Editing a minibinder against a glutaredoxin domain-containing protein

Our target was a glutaredoxin domain-containing protein from Actinomycetota, with this sequence: MSNVILYSAAGCPLCAKYKTLLSQKGIRYEERDTSAKPALLNELAAKGIRQVPTVFVGDKHVAGFRPTALLELLPA

The starting design was a minibinder of 81 residues: SSLPARLQARAVRIMSRLFDLQKEIYPKASPKDLRRVMRIMSRASVIVSNALDTDDVRELRRALRRLNRLLRRIERIRRSV

Predicted structure:
């Protein structure tokens, strides 16, 4: 299993939905809260990503709330 | 799948399309248009989140009507950039 990183923001209801999905699947993940640390937005922007939520699974990512695409990257 | 589940899936598909349009608009848009898009995305996110928490068909159909209105609004912005 590759590292799973969720980029989130305060007051982001779809970010909360991703946290629930990952927890229900038993997937450990690191949360990077862009509201708490705005410099994290620069990390996303360097990769051409402007959306939250965004989830990285290893070197791959899903930008925006696309739960089917995310599930395809995660282990069964 | 149940009718509520199908309506919820439709809401998620509209949200995915909104994200695609946001990505297309961002590099071309004026600051005024970016603020309008961000308000649309914020409102749509709440509507979708609430839709995923209910199986009431009337509420889900109302949510889809609201999401489609937001979708038409962002599509107008896209055409103008």

Every structure and binding effect described here came from computational prediction, and none was measured.

Trial 1 made the edit K23N in the binder's first helix, and predicted binding was essentially unchanged. The lysine had only grazed the target's Q51, whereas the shorter asparagine formed a hydrogen bond with it. That bond brought no clear advantage in this setting, so the starting design remained the running best.

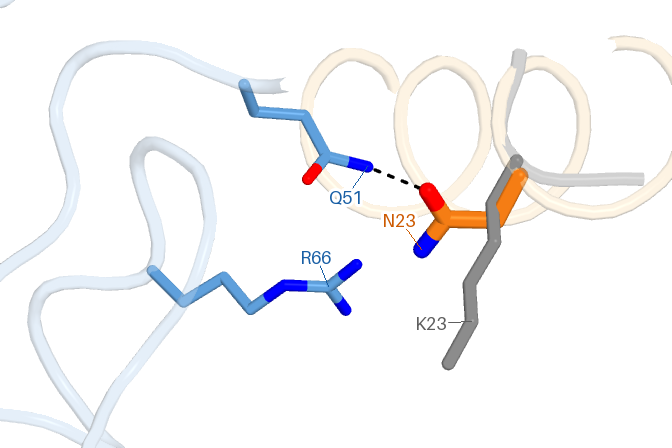
Here we see K23N near target residues Q51 and R66, with the old side chain in gray, the new one in orange and the target's residues in blue. In every panel, a dashed line is a polar contact in that particular model; the discussion ignores those that don't recur across predictions.

Trial 2, N68D in the binder's third helix, was predicted to strengthen binding. Neither the asparagine nor the aspartate made lasting contact with the target, so the contacts did not explain the gain. A negative charge may have suited this arginine-rich helix, but that is conjecture. The edit was carried forward.

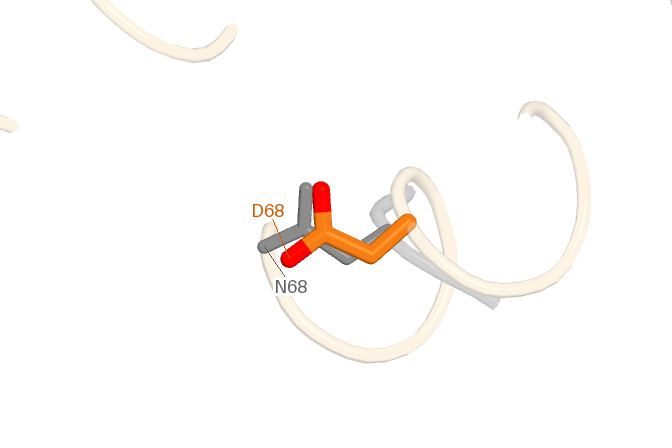
This is N68D, with no target residue near enough to be drawn.

In trial 3, Q22A in the first helix was expected to hurt badly. The glutamine had merely brushed the target's Q51, yet with alanine the binder could no longer be placed reliably on the target. So light a contact hardly accounted for the loss, though the glutamine may have supported the local structure. It stayed in the design.

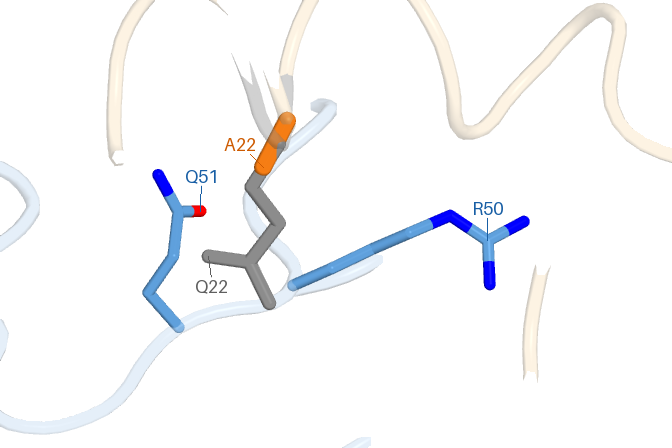
Q22A appears beside the target's R50 and Q51.

Trial 4 introduced S16E, also in the first helix, and was expected to help. The serine had hydrogen-bonded to the target's R66, and the longer glutamate lay against that arginine instead. Nearby, the binder's F19 gained a backbone hydrogen bond to the target's Q51. An acidic side chain plausibly suited the positive charge of R66, although no salt bridge between them was modelled. The running best now carried S16E/N68D.

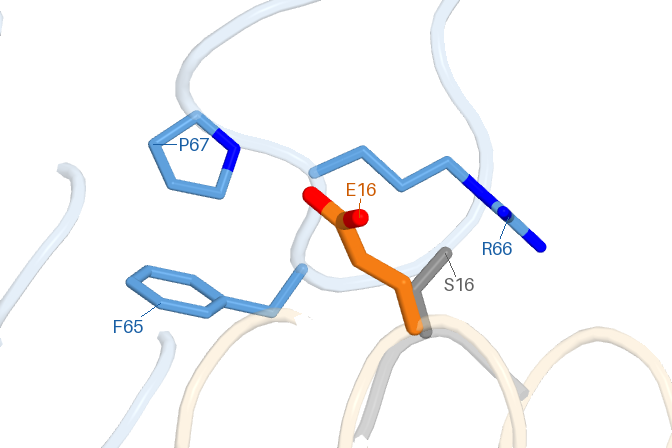
S16E is shown with the target's F65, R66 and P67.

Trial 5 took us to the second helix with D53E, which was predicted to weaken binding sharply. The aspartate had formed a salt bridge with the target's K17, and so did the glutamate, leaving no obvious explanation in the contacts. Perhaps the extra methylene made the same pairing geometrically awkward. The aspartate was retained.

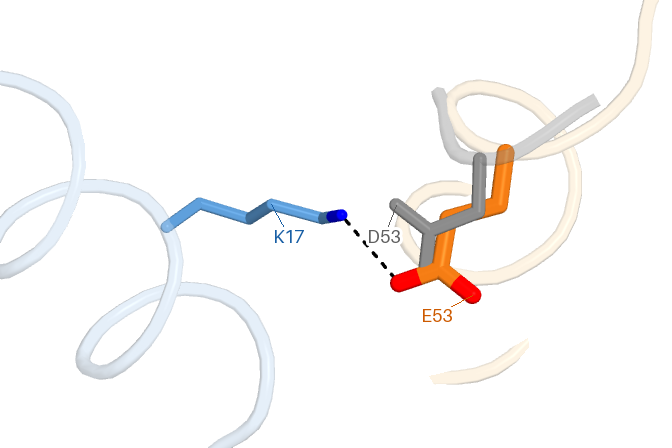
Here is D53E with the target's K17.

S49K, the edit in trial 6, was expected to hurt. The serine, in the binder's second helix, had rested against the target's P13. The lysine kept that contact and also reached the target's K17, so it probably brought both excess bulk and an unfavorable meeting of positive charges. It was not kept.

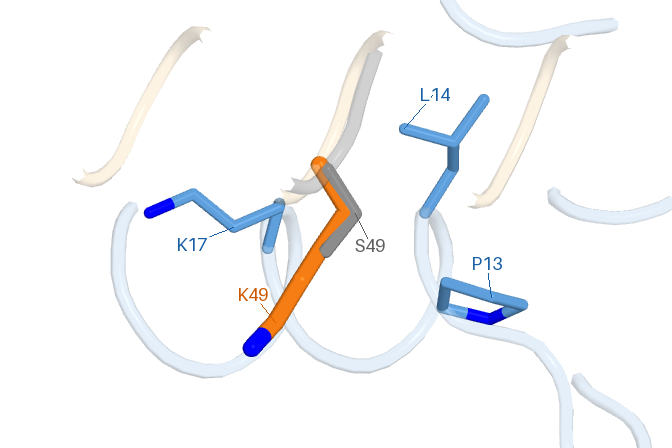
This view shows S49K with target residues P13, L14 and K17.

Trial 7 tested D53H, and binding was predicted to weaken greatly. Where the aspartate had paired with the target's K17, the histidine variant had no dependable bound arrangement. Histidine is larger and mostly neutral, and together with D53E this suggested that the position needed both a negative charge and a short reach. The running best stood.

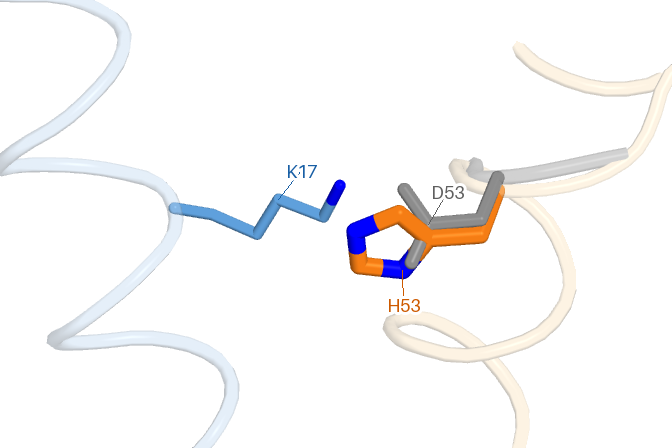
D53H is drawn alongside the target's K17.

In trial 8, F19A in the first helix was expected to hurt severely. The phenylalanine had nestled against the target's Q51, G64 and F65 and made a backbone hydrogen bond to Q51. Alanine lost these interactions and only skimmed the target's Q51 and R66. A flat ring can lie close over a glycine, which has no side chain, and a methyl group presumably left that loop surface uncovered. The edit was dropped.

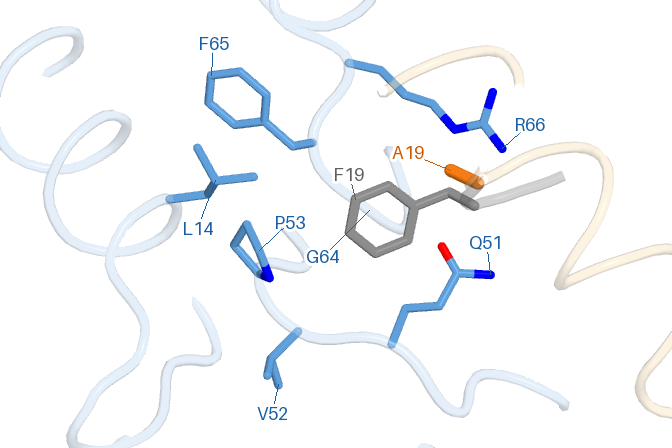
Here F19A appears among target residues including Q51, G64, F65 and R66.

Trial 9, F19Y, was predicted to weaken binding, though less drastically than alanine. Tyrosine preserved the packing against the target's Q51, G64 and F65 and made a hydrogen bond to the backbone of F65, but the backbone bond to Q51 disappeared. The ring seemed to supply much of what this site needed, while accommodating a hydroxyl may have shifted its seating. Phenylalanine stayed.

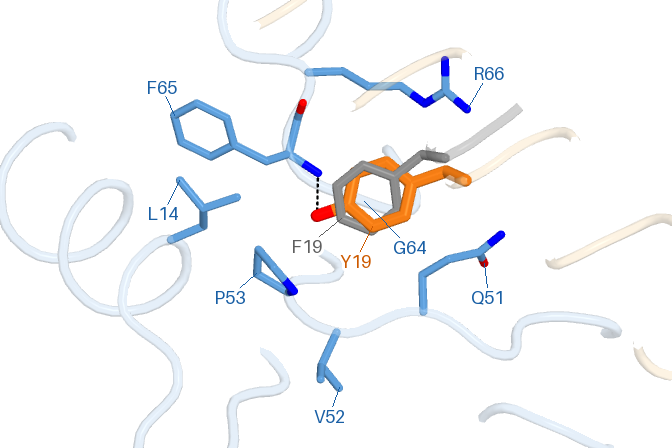
F19Y is shown with its target neighbors, among them Q51, G64 and F65.

With L52W in trial 10, binding was predicted to weaken substantially. This leucine in the second helix had packed against the target's K17 and F65, where a nonpolar side chain could meet both the lysine's hydrocarbon stem and an aromatic ring. With tryptophan, the binder's position became uncertain. The likeliest reading was that the larger side chain did not fit, and leucine was retained.

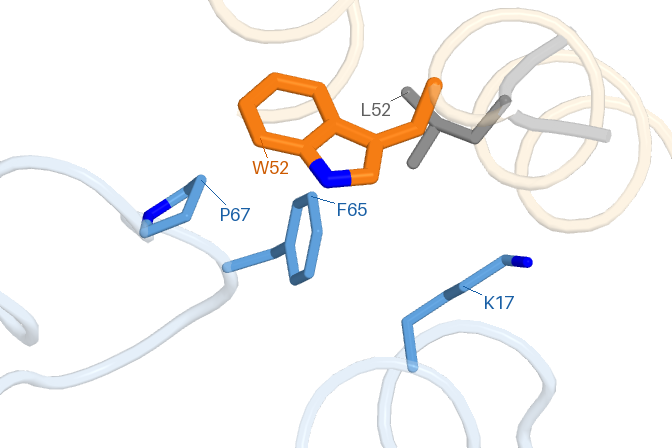
This is L52W with the target's K17, F65 and P67.

Trial 11 made the edit S45W, which was expected to hurt a great deal. In the running best, this small serine in the second helix sat against the target's P13 and L14. The tryptophan variant gave no trustworthy complex, which suggested that the two helices approached too closely here to admit a large ring. The edit was discarded.

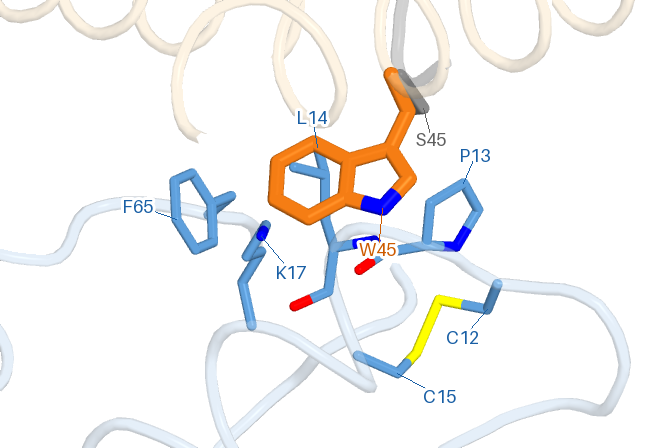
S45W is laid onto the earlier design's pose, near target residues including P13 and L14.

Trial 12 tried S45Y at the same spot, and it too was predicted to weaken binding greatly. The serine's close fit against the target's P13 and L14 gave way to an unsettled placement of the binder. Tyrosine has a hydroxyl, as serine does, so size looked like the problem it shared with tryptophan. Serine remained.

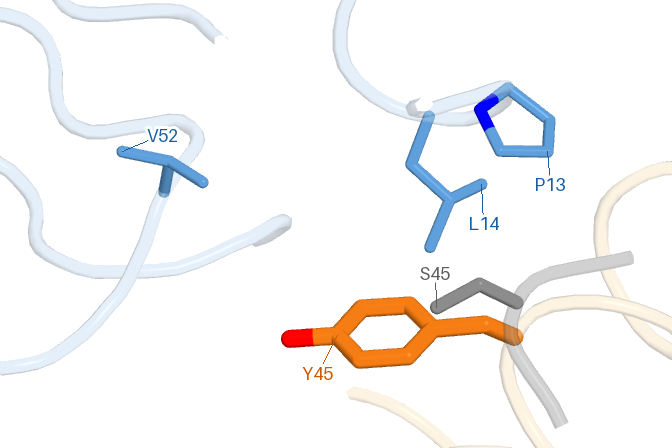
Here we have S45Y with the target's P13, L14 and V52.

In trial 13, S49W was expected to hurt heavily. The serine, one helical turn along from the binder's S45, had touched the target's P13, and with tryptophan no convincing binding mode emerged. Since lysine had been unfavorable and the bulkier tryptophan more so, space here was probably limited as well. The running best did not change.

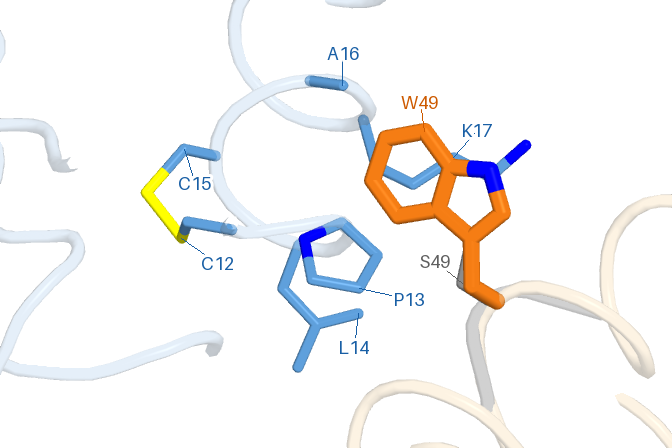
S49W is superimposed on the earlier design's pose, with target residues including P13, L14 and K17.

Trial 14, V48A in the second helix, was predicted to weaken binding. Valine had made a hydrophobic contact with the target's L14, which alanine did not sustain. Elsewhere, the binder's F19 picked up contact with L14, and its Q22 formed a hydrogen bond to the target's Q51. Those gains apparently fell short of replacing the valine's packing, and the edit was left behind.

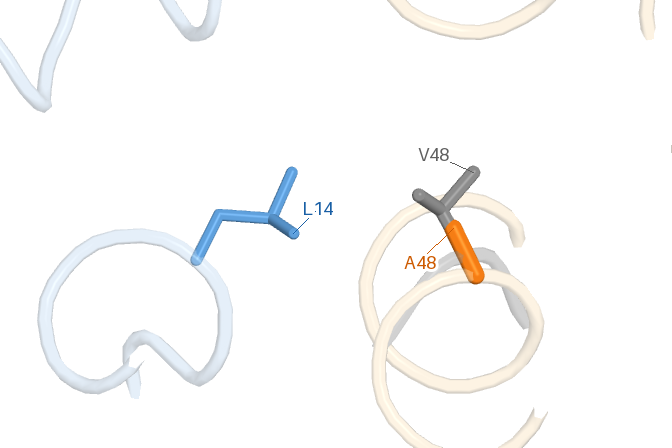
V48A is pictured with the target's L14.

The edit in trial 15 was V46K, again in the second helix, and it was expected to hurt. Valine and lysine alike made only glancing contact with the target's P13, so the contacts offered no explanation. More positive charge on an already basic binder was one possible cause. Valine was kept.

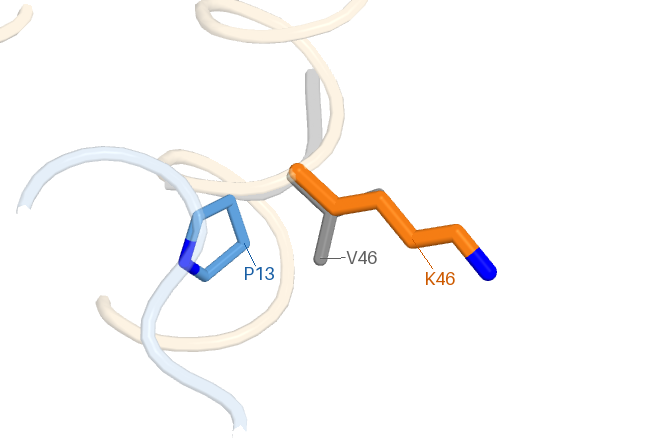
This view shows V46K and the target's P13.

Trial 16 applied K23N to the design carrying S16E/N68D, and it was predicted to strengthen binding. As in trial 1, asparagine turned a faint contact with the target's Q51 into a hydrogen bond, but this time the binder's Q22 also bonded to Q51. Amides can both donate and accept hydrogen bonds, making them natural partners for glutamine. The edits adopted in between may have positioned the first helix to benefit, and K23N joined them in the running best.

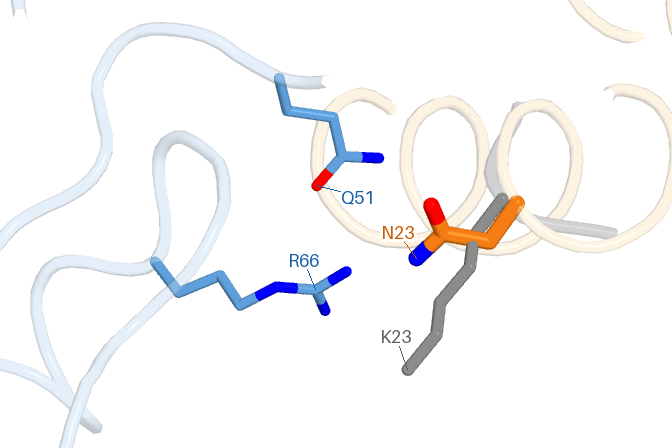
K23N is shown in this background with the target's Q51 and R66.

Trial 17 repeated S45W on the new running best, where it was again expected to hurt badly. The serine had been lying against the target's L14, and with tryptophan the complex could not be modelled with any assurance. The apparent shortage of room had persisted, and serine stayed.

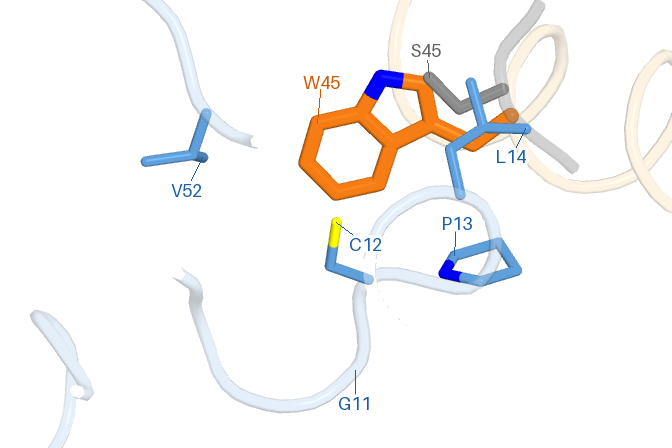
Here S45W appears with target residues including C12, P13 and L14.

In trial 18, D20E in the first helix was predicted to weaken binding sharply. Aspartate had held a salt bridge with the target's R66, whereas glutamate scarcely met that residue. The charge was the same, so the longer side chain probably carried its carboxylate out of position. The edit was not adopted.

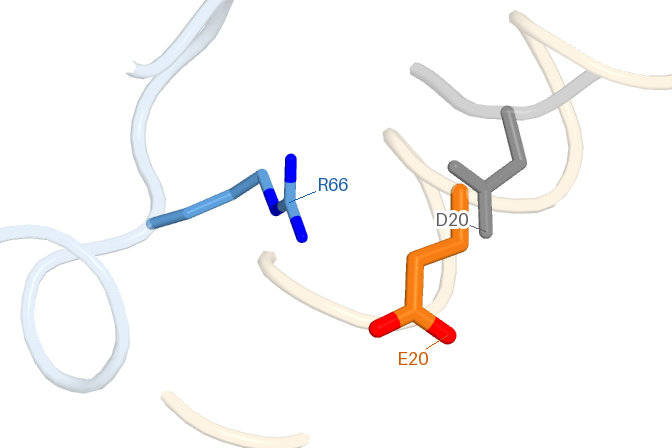
D20E is drawn with the target's R66.

The best design overall therefore carried S16E/K23N/N68D. It was predicted to bind far better than the starting design, and its interface was modelled with confidence. This was its sequence: SSLPARLQARAVRIMERLFDLQNEIYPKASPKDLRRVMRIMSRASVIVSNALDTDDVRELRRALRRLDRLLRRIERIRRSV

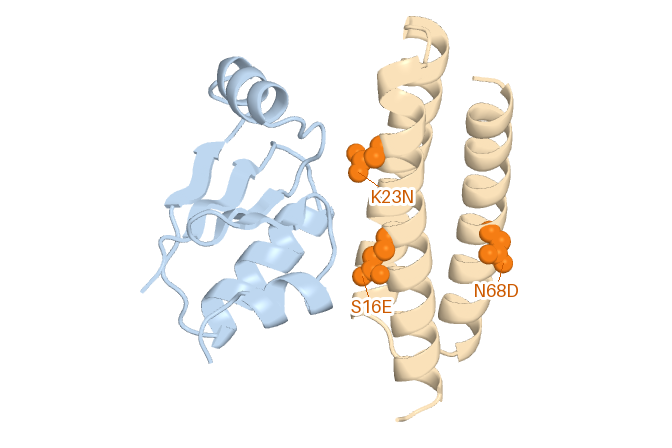
The whole final complex is shown with the target in pale blue, the binder in pale orange and the side chains changed by S16E/K23N/N68D as orange spheres.

So what did this target want from a binder? Along the binder's first helix, the predictions favored phenylalanine at 19, lying against the target's Q51, G64 and F65, and amide side chains at 22 and 23 to hydrogen-bond with Q51. Facing the target's R66, they favored glutamate at 16 and the shorter aspartate at 20. The binder's V12, M15 and Y26 also packed against the target's P67, L14 and R50, respectively, although no trial tested them.

Along the second helix, the predictions favored moderately sized hydrophobic residues, with V48 against the target's L14 and L52 against its K17 and F65. They also favored small serines at 45 and 49, near the target's P13 and L14, and aspartate at 53 to pair with K17. Away from the interface, aspartate at binder position 68 was preferred for reasons that remained unclear.

The changes to avoid, on these predictions, were added bulk at binder positions 45, 49 and 52, lysine at 46 or 49, trimming 19, 22 or 48 to alanine, and a hydroxyl on the ring at 19. The same went for lengthening the aspartates at 20 and 53, where the right charge appeared to need the right reach as well.